User: A glutamate on one strand of my target, a DUF1934 domain-containing protein from Fusobacterium, meets both chains of an antibody Fv. How is it held?

Target: MGGTAIKGNFILKIKDSYNEESFEKLAGEMEGELKEDIENINFFLKNSQNEYSIKLENKELSLIRNSENKLNINLKFNGEKNNFFYKIENFKQNFLVLGEKYSYNIKNKSFEFSYLLLDENHDEINKITITVEQL

Starting Fv: VH: QVQLVQSGAEVKKPGASVKVSCKAFGYTFIYYIIHWVRQAPGQGLEWVGWIELLFGNSNYAQKFQGRVTMTRDTSISTAYMELSRLRSDDTAVYYCARREPRYRYFGIWGQGTMVTVSS VL: DIQMTQSPSSVSASVGDRVTIACRASESIGNALNWYQQRPGKAPQLLIYAADNLESGVPSRFSGSGSGTDFTLTINSLQPEDFATYYCQQSERYVRTFGGGTKLEIK

A model of the two together, with the target as the first chain:
């Protein structure tokens, strides 16, 4: 990580548009120029089960999650859909993802982004919001 | 046809663990969320928790935190609930249920698995 | 957690009767209330979602009403197959909670 990283504890929340949500407490680092019109931010967060790398740069976001498998989601926030290739053992499935928005809340010390998860027919499966809050 | 089929009845001693399976048929398993609900004999329904099947993320009712683990095996379209350090008041029928797409209710239920905890 | 209080705990009625079951939430849940029917030895089945929407295949003698904290399930002209236990469930929060159930018995 370049520059001065902030080390500490974080809460990662994953929420769908139908109020299913989960929380994880993670330890790690964040780095970026923290402002409401956020342009870059980088997280490296882990606990005993999961490791996350979240990077916003050039109006694109990458989410990498290492656990039982490696998930790699790449979002553009310009109306363009990306492939998301899901693989675990012998199972494979292709999805489409579409970035919707991202923002940083200075008061709450939280970064948030959202995306659509779509099937091969471009029909919405879910809408996901991920929030990373510095404790 | 769309259905959830659960593993058979279990008899356990206090302090043991149980792992109940829930196999999906007739739909794309990974698109959905599976909830687990239990019902003690002669009692009402109690929510245990849920698992989403893409990331494997889960959330549990507070009373089960630290004793329950929900997992899945996407290659065989099967969700699991494991409950550890069993006690007699864990005796119940355990149901898996699918949250319906774009809704918050449970539209498809497994047949239930009786777990009996006795010394 | 949002507590769901269901009343009565049991009701005795005859075929052809009208029955009303009440469900109250400890805080506002908007219209995020579902009703399930459970026959003895069977899994619950959805009757009504989002307070007043009948699930496909549910007879029109069932109806739901209410919003906020107070909700009602009404069964008009009871049939023999309606003798079962009924549960309300809030789905406003990810932690789902159920009412204690109402057992509907033949008088």
């Amino acid at each position: 990580m370049g520059g001065t990283a902030i080390k500490g504890n974080f809460i990662l929340k994953i929420k769908d548009s139908y109020n299913e949500e989960s929380f994880e407490k993670l330890a790690g680092e964040m780095e970026g120029e923290l402002k409401e019109d956020i342009e870059n931010i980088n997280f490296f967060l882990k606990n005993s089960q999961n490791e996350y790398s979240i990077k916003l740069e050039n109006k694109e976001l990458s989410l990498i999650r290492n656990s039982e498998n490696k998930l790699n989601i790449n979002l553009k926030f310009n109306g363009e859909k990306n492939n998301f290739f899901y693989k675990i053992e012998n199972f494979k499935q292709n999805f489409l993802v579409l970035g919707e928005k991202y923002s940083y809340n200075i008061k709450n010390k939280s970064f948030e982004f959202s995306y659509l998860l779509l099937d091969e027919n471009h029909d919405e499966i879910n809408k996901i919001t991920i929030t990373v809050e510095q404790l | 046809q769309v259905q959830l089929v659960q593993s058979g009845a279990e008899v356990k001693k206090p302090g043991a663990s149980v792992k109940v399976s829930c196999k999906a048929f007739g739909y794309t398993f990974i698109y959905y969320i599976i909830h687990w609900v239990r019902q003690a004999p002669g009692q009402g329904l109690e929510w245990v928790g849920w698992i989403e099947l893409l990331f494997g993320n889960s959330n549990y009712a507070q009373k089960f935190q630290g004793r329950v683990t929900m997992t899945r095996d996407t290659s065989i379209s099967t969700a699991y609930m494991e409950l550890s350090r069993l006690r007699s008041d864990d005796t119940a029928v355990y149901y898996c249920a699918r949250r319906e797409p774009r809704y918050r209710y449970f539209g498809i239920w497994g047949q239930g698995t009786m777990v009996t905890v006795s010394s | 957690d949002i507590q769901m209080t269901q009343s009565p705990s049991s009701v005795s009625a005859s075929v052809g009767d009208r029955v009303t079951i009440a469900c109250r939430a400890s805080e506002s849940i908007g219209n995020a209330l579902n009703w399930y029917q459970q026959r003895p030895g069977k899994a619950p089945q959805l009757l009504i979602y989002a307070a007043d929407n009948l699930e496909s295949g549910v007879p029109s003698r069932f109806s739901g009403s209410g919003s906020g904290t107070d909700f009602t399930l009404t069964i008009n002209s009871l049939q023999p197959e309606d003798f079962a236990t009924y549960y309300c469930q809030q789905s406003e929060r990810y932690v789902r909670t159920f009412g204690g159930g109402t057992k509907l018995e033949i008088k």

Model: That is Glu20, which forms salt bridges with H:Arg99 and L:Arg96 and a hydrogen bond with H:His35. Elsewhere, CDR-H1 and CDR-H2 cover a hydrophobic surface including Tyr86, Phe91 and Phe95. All structures and outcomes here are computed, not measured. H: and L: mark the antibody's heavy and light chains, target residues have no prefix, and numbering is sequential along each chain.

User: What does H:Y31R/L:Y94W do?

Model: Predicted affinity is lower. In the parent, the best design so far, H:Tyr31 of CDR-H1 rests against Phe95, Asp119 and Ile125, while L:Tyr94 of CDR-L3 lies on Glu21 and Phe23. The variant has no reliable modelled pose, and neither mutation can be singled out.

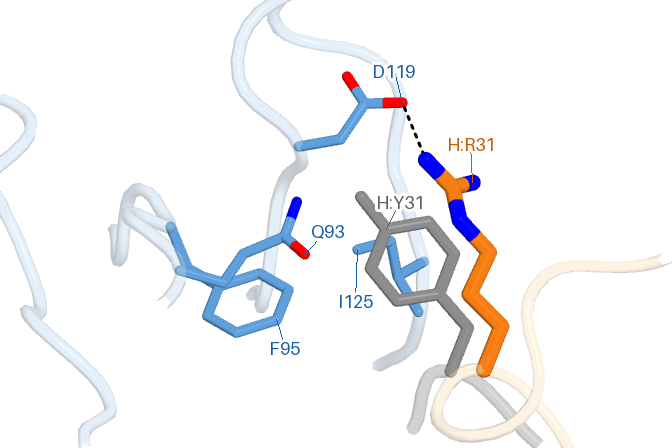
H:Y31R, with the old side chain gray, the new one orange, and target residues Gln93, Phe95, Asp119 and Ile125 blue. Each close-up shows one of several predicted models, with close polar atoms joined by dashes; some don't hold up in repeat predictions, and the text doesn't count them.

User: And H:R104L, in CDR-H3?

Model: It brings a large predicted loss. The arginine lies against Tyr18 and Asn19 in a target loop. The leucine variant cannot be placed with confidence, but this polar loop may prefer a long, polar neighbour.

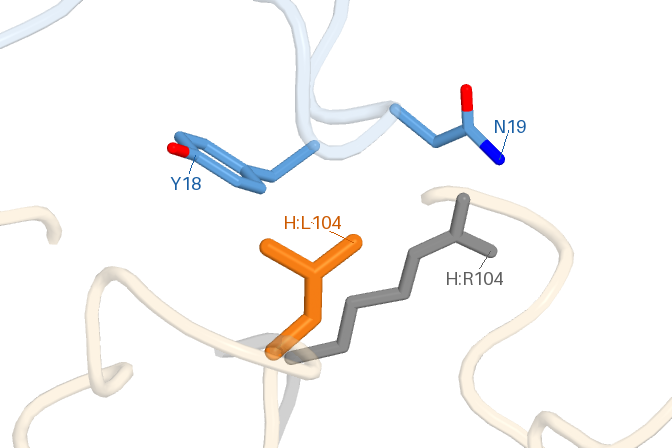
H:R104L near Tyr18 and Asn19, with the variant laid onto the parent's pose.

User: What about H:I33Y/H:R99K/H:R102K?

Model: This is expected to reduce affinity. In the parent, H:Ile33 touches Glu20, H:Arg99 bridges Asp16 and Glu20, and H:Arg102 leans on Tyr18. The lysines preserve charge, but the pose is too uncertain to show which contacts survive.

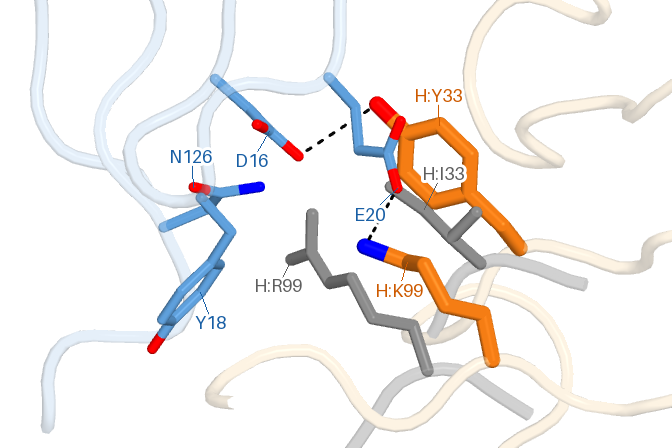
H:R99K and H:I33Y with Asp16, Tyr18, Glu20 and Asn126.

User: How does H:H35K/H:L54D/L:Y94S fare?

Model: Predicted affinity is far lower, and no dependable pose emerges. The mutations replace a histidine bonded to Glu20, a tyrosine on Glu21, and CDR-H2's leucine among Phe84, Tyr86 and Phe95. Burying aspartate among those rings is plausibly costly, though its effect is not isolated.

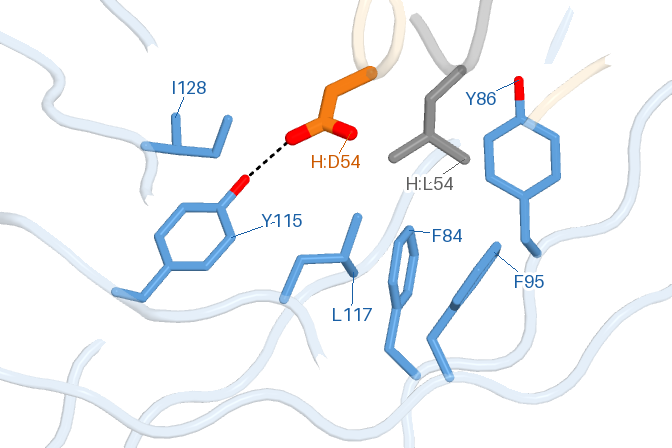
H:L54D with Phe84, Tyr86, Phe95, Tyr115, Leu117 and Ile128.

User: What happens with H:W50Y?

Model: There is a predicted gain, and this variant becomes the parent. The CDR-H2 tryptophan covers Glu20, Glu21 and Ser22. Tyrosine gives up Ser22 but hydrogen-bonds to the Glu21 backbone. New hydrogen bonds also join H:Arg99 to the Tyr18 backbone, and the backbones of L:Ser91 and L:Arg93 to Asn19. The smaller ring may let neighbouring loops settle closer.

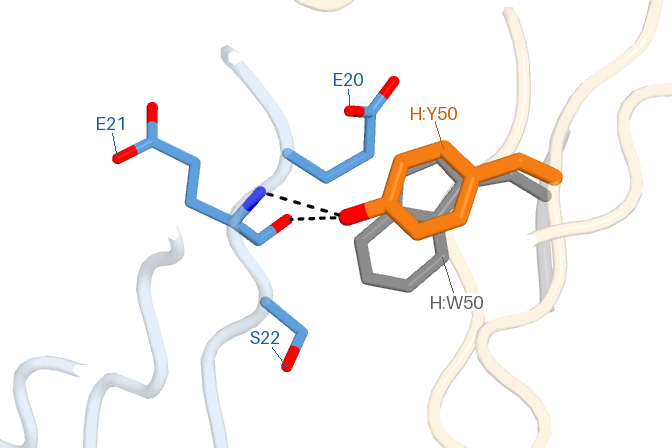
H:W50Y beside Glu20, Glu21 and Ser22.

User: And H:E100F/H:R102K/L:E92N?

Model: The predicted loss is large. In the parent, H:Glu100 has no consistent target contact, H:Arg102 touches Tyr18 and Glu124, and L:Glu92 bonds to Asn19 through its backbone. Without a trustworthy pose for the variant, these contacts do not explain the drop.

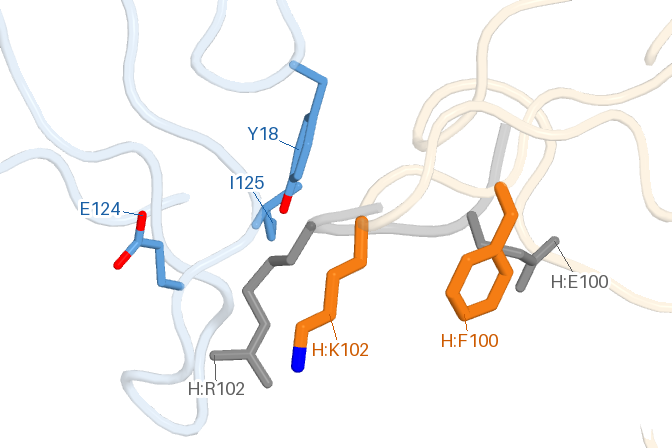
H:R102K and H:E100F with Tyr18, Glu124 and Ile125.

User: What does H:F55M/H:P101Q do?

Model: It is expected to enhance affinity, and both mutations carry forward. In CDR-H2, methionine keeps phenylalanine's contacts with Ile14, Arg65 and Leu71 and the backbone hydrogen bond to Arg65, but loses Ile73. In CDR-H3, glutamine sits against Ile125, which proline only grazes. Either that added contact or methionine's flexibility could be responsible.

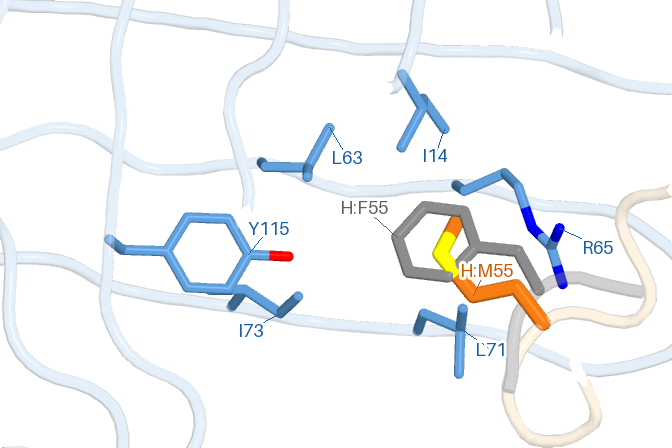
H:F55M among Ile14, Leu63, Arg65, Leu71, Ile73 and Tyr115.

User: How about H:Y50W/H:R102K?

Model: Predicted affinity is lower. Tryptophan spreads across Glu20, Glu21 and Ser22 but lacks tyrosine's bond to the Glu21 backbone. Lysine loses Glu124 and only brushes Tyr18, while H:Ile30 slips from Tyr86 and Gln93. This fits the earlier preference for H:Tyr50, though both mutations may contribute.

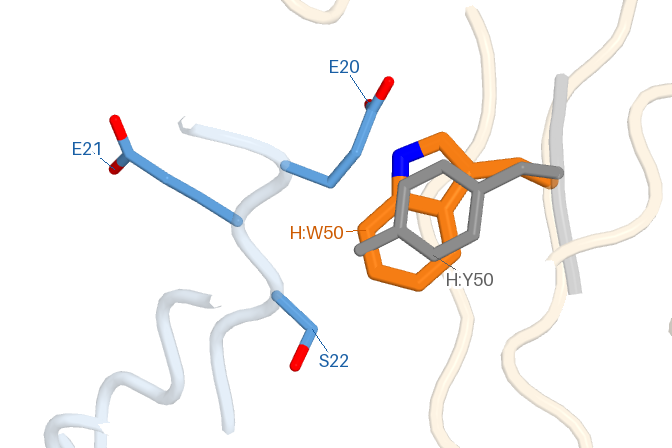
H:Y50W beside Glu20, Glu21 and Ser22.

User: And H:I33Y alone?

Model: That gives a predicted loss. Tyrosine keeps isoleucine's contact with Glu20 and adds a hydrogen bond to Asp16. Some contacts appear elsewhere, but within CDR-H1, H:Ile30, H:Tyr31 and H:His35 lose packing against Gln93, Asp119 and Glu20, respectively. The bulky ring may displace its neighbours at a cost the new bond cannot repay.

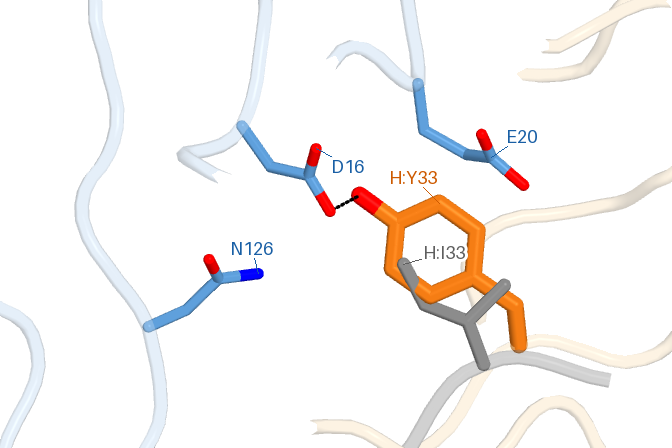
H:I33Y with Asp16, Glu20 and Asn126.

User: What comes of H:Y31I/L:R96Y?

Model: It is expected to reduce affinity sharply. The parent's H:Tyr31 spans Gln93, Phe95, Asp119 and Ile125, while CDR-L3's L:Arg96 pairs with Glu20 and bonds to the Asn19 backbone. The new pose is uncertain, but tyrosine cannot supply that salt bridge and isoleucine has less reach, so both may hurt.

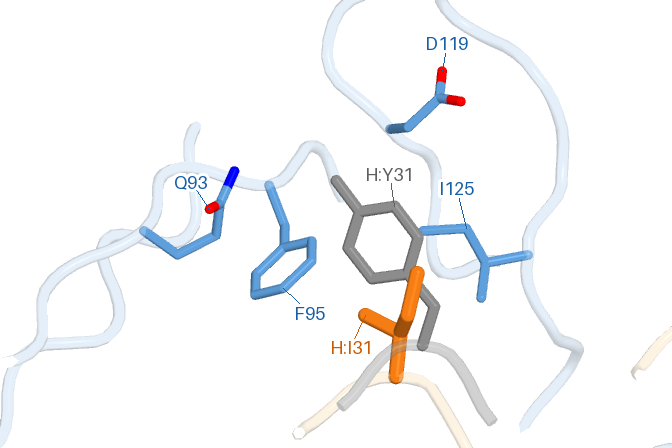
H:Y31I with Gln93, Phe95, Asp119 and Ile125.

User: What about L:Y94Q?

Model: Predicted affinity is much lower. Glutamine trades the ring's packing against Glu21 for a hydrogen bond to that residue's backbone, and L:Arg96 loses its bond to the Asn19 backbone. CDR-L3 may shift, although these changes hardly explain so large a drop.

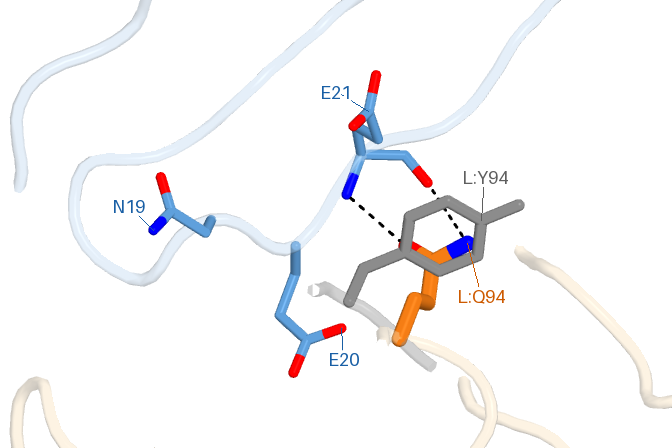
L:Y94Q beside Asn19, Glu20 and Glu21.

User: How does H:I30V/H:Y50W/L:Y94S fare?

Model: Predicted affinity is higher, making this the parent. Where L:Tyr94 only leans on Glu21, serine hydrogen-bonds to Glu20 and the Glu21 backbone. H:Trp50 bonds to Glu20 in place of tyrosine's bond to Glu21, and H:Asn57 gains one to Ser22. H:Val30 keeps Phe91 but gives up Tyr86, Gln93 and Phe95. Since tryptophan fares worse alongside L:Tyr94, the small serine may give it room, but no mutation earns the credit alone.

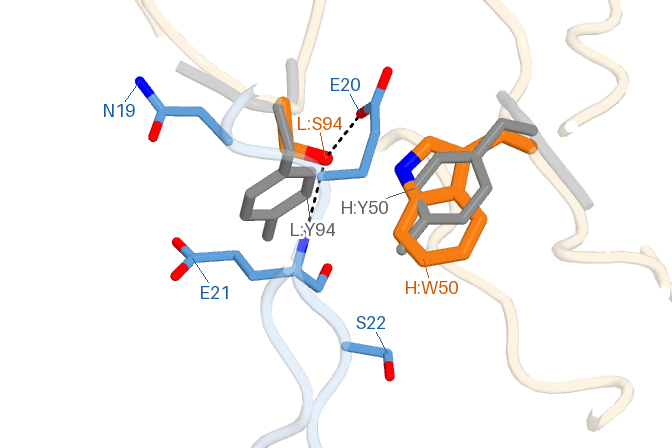
H:Y50W and L:Y94S with Asn19, Glu20, Glu21 and Ser22.

User: And H:R102K by itself?

Model: Predicted affinity is essentially unchanged, so the parent keeps arginine. Lysine still rests on Tyr18 and touches Glu124, without arginine's hydrogen bond to the Glu124 backbone. That bond seems dispensable here, hinting that earlier losses involving this mutation owe more to its companions.

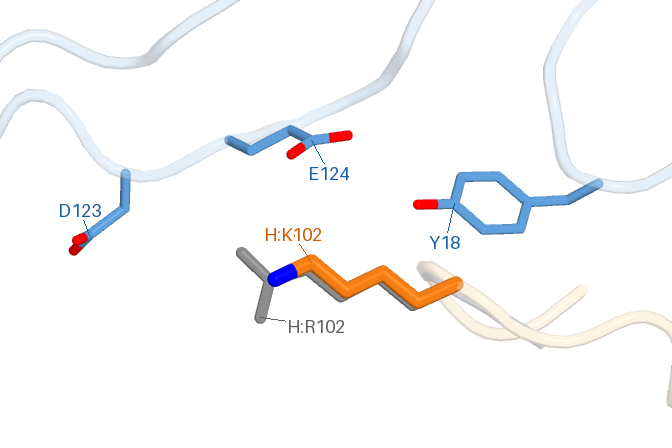
H:R102K with Tyr18, Asp123 and Glu124.

User: What does H:Y31V do?

Model: The result is a predicted loss. Valine retains Phe95 and Ile125 but loses Asp119 and the hydrogen bond to Gln93. Extra packing by H:Leu54, H:Met55 and H:Gln101 does not compensate, suggesting that tyrosine's reach and hydroxyl matter.

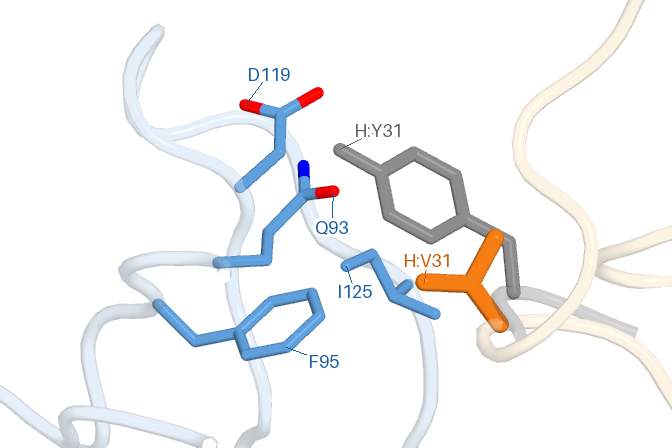
H:Y31V with Gln93, Phe95, Asp119 and Ile125.

User: And H:H35N/L:R96N?

Model: This is expected to reduce affinity greatly. Both parent residues hold Glu20, the histidine by a hydrogen bond and the arginine by a salt bridge. No convincing pose emerges, but short, neutral asparagines probably leave that carboxylate poorly paired.

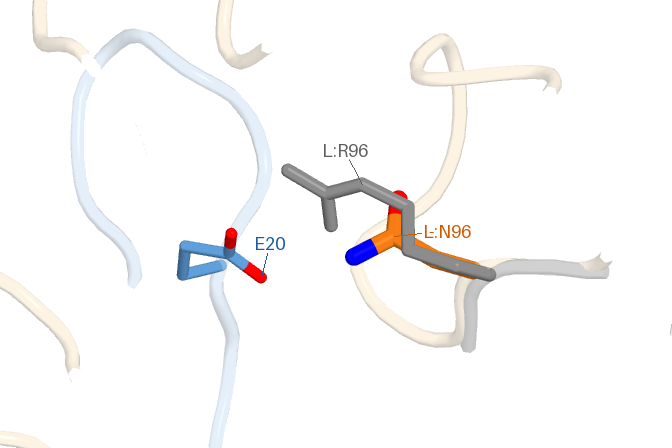
L:R96N near Glu20, with the variant laid onto the parent's pose.

User: Which design is best overall, and what does this target want?

Model: The best carries H:I30V/H:F55M/H:P101Q/L:Y94S, with H:Trp50 back as it began. Its predicted affinity is far higher than the starting design's, and its interface is modelled with confidence.

Final Fv: VH: QVQLVQSGAEVKKPGASVKVSCKAFGYTFVYYIIHWVRQAPGQGLEWVGWIELLMGNSNYAQKFQGRVTMTRDTSISTAYMELSRLRSDDTAVYYCARREQRYRYFGIWGQGTMVTVSS VL: DIQMTQSPSSVSASVGDRVTIACRASESIGNALNWYQQRPGKAPQLLIYAADNLESGVPSRFSGSGSGTDFTLTINSLQPEDFATYYCQQSERSVRTFGGGTKLEIK

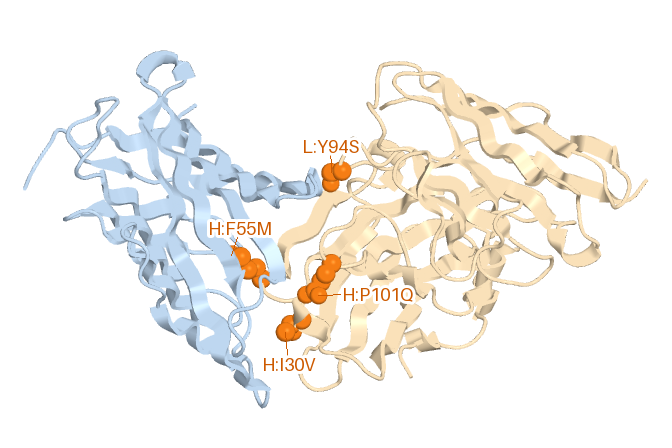
The whole final complex, with the target pale blue, the antibody pale orange and side chains that differ from the start as orange spheres.

The predictions favor surrounding Glu20 with positive charges and hydrogen-bond donors: H:Arg99, L:Arg96 and H:His35, joined by H:Trp50 together with the small L:Ser94. With L:Tyr94 present, they prefer H:Tyr50. They also favor H:Tyr31 reaching from Phe95 to Gln93, H:Arg104 against Tyr18 and Asn19, and the nonpolar H:Val30, H:Leu54 and H:Met55 on the hydrophobic surface. Lysine can stand in for H:Arg102.

They argue against removing Glu20's charged partners, enlarging H:Ile33 to tyrosine, shrinking H:Tyr31, or introducing H:Leu104 or L:Gln94, and less certainly against a charge in place of H:Leu54. A new hydrogen bond does not ensure a predicted gain, especially when neighbouring contacts are lost.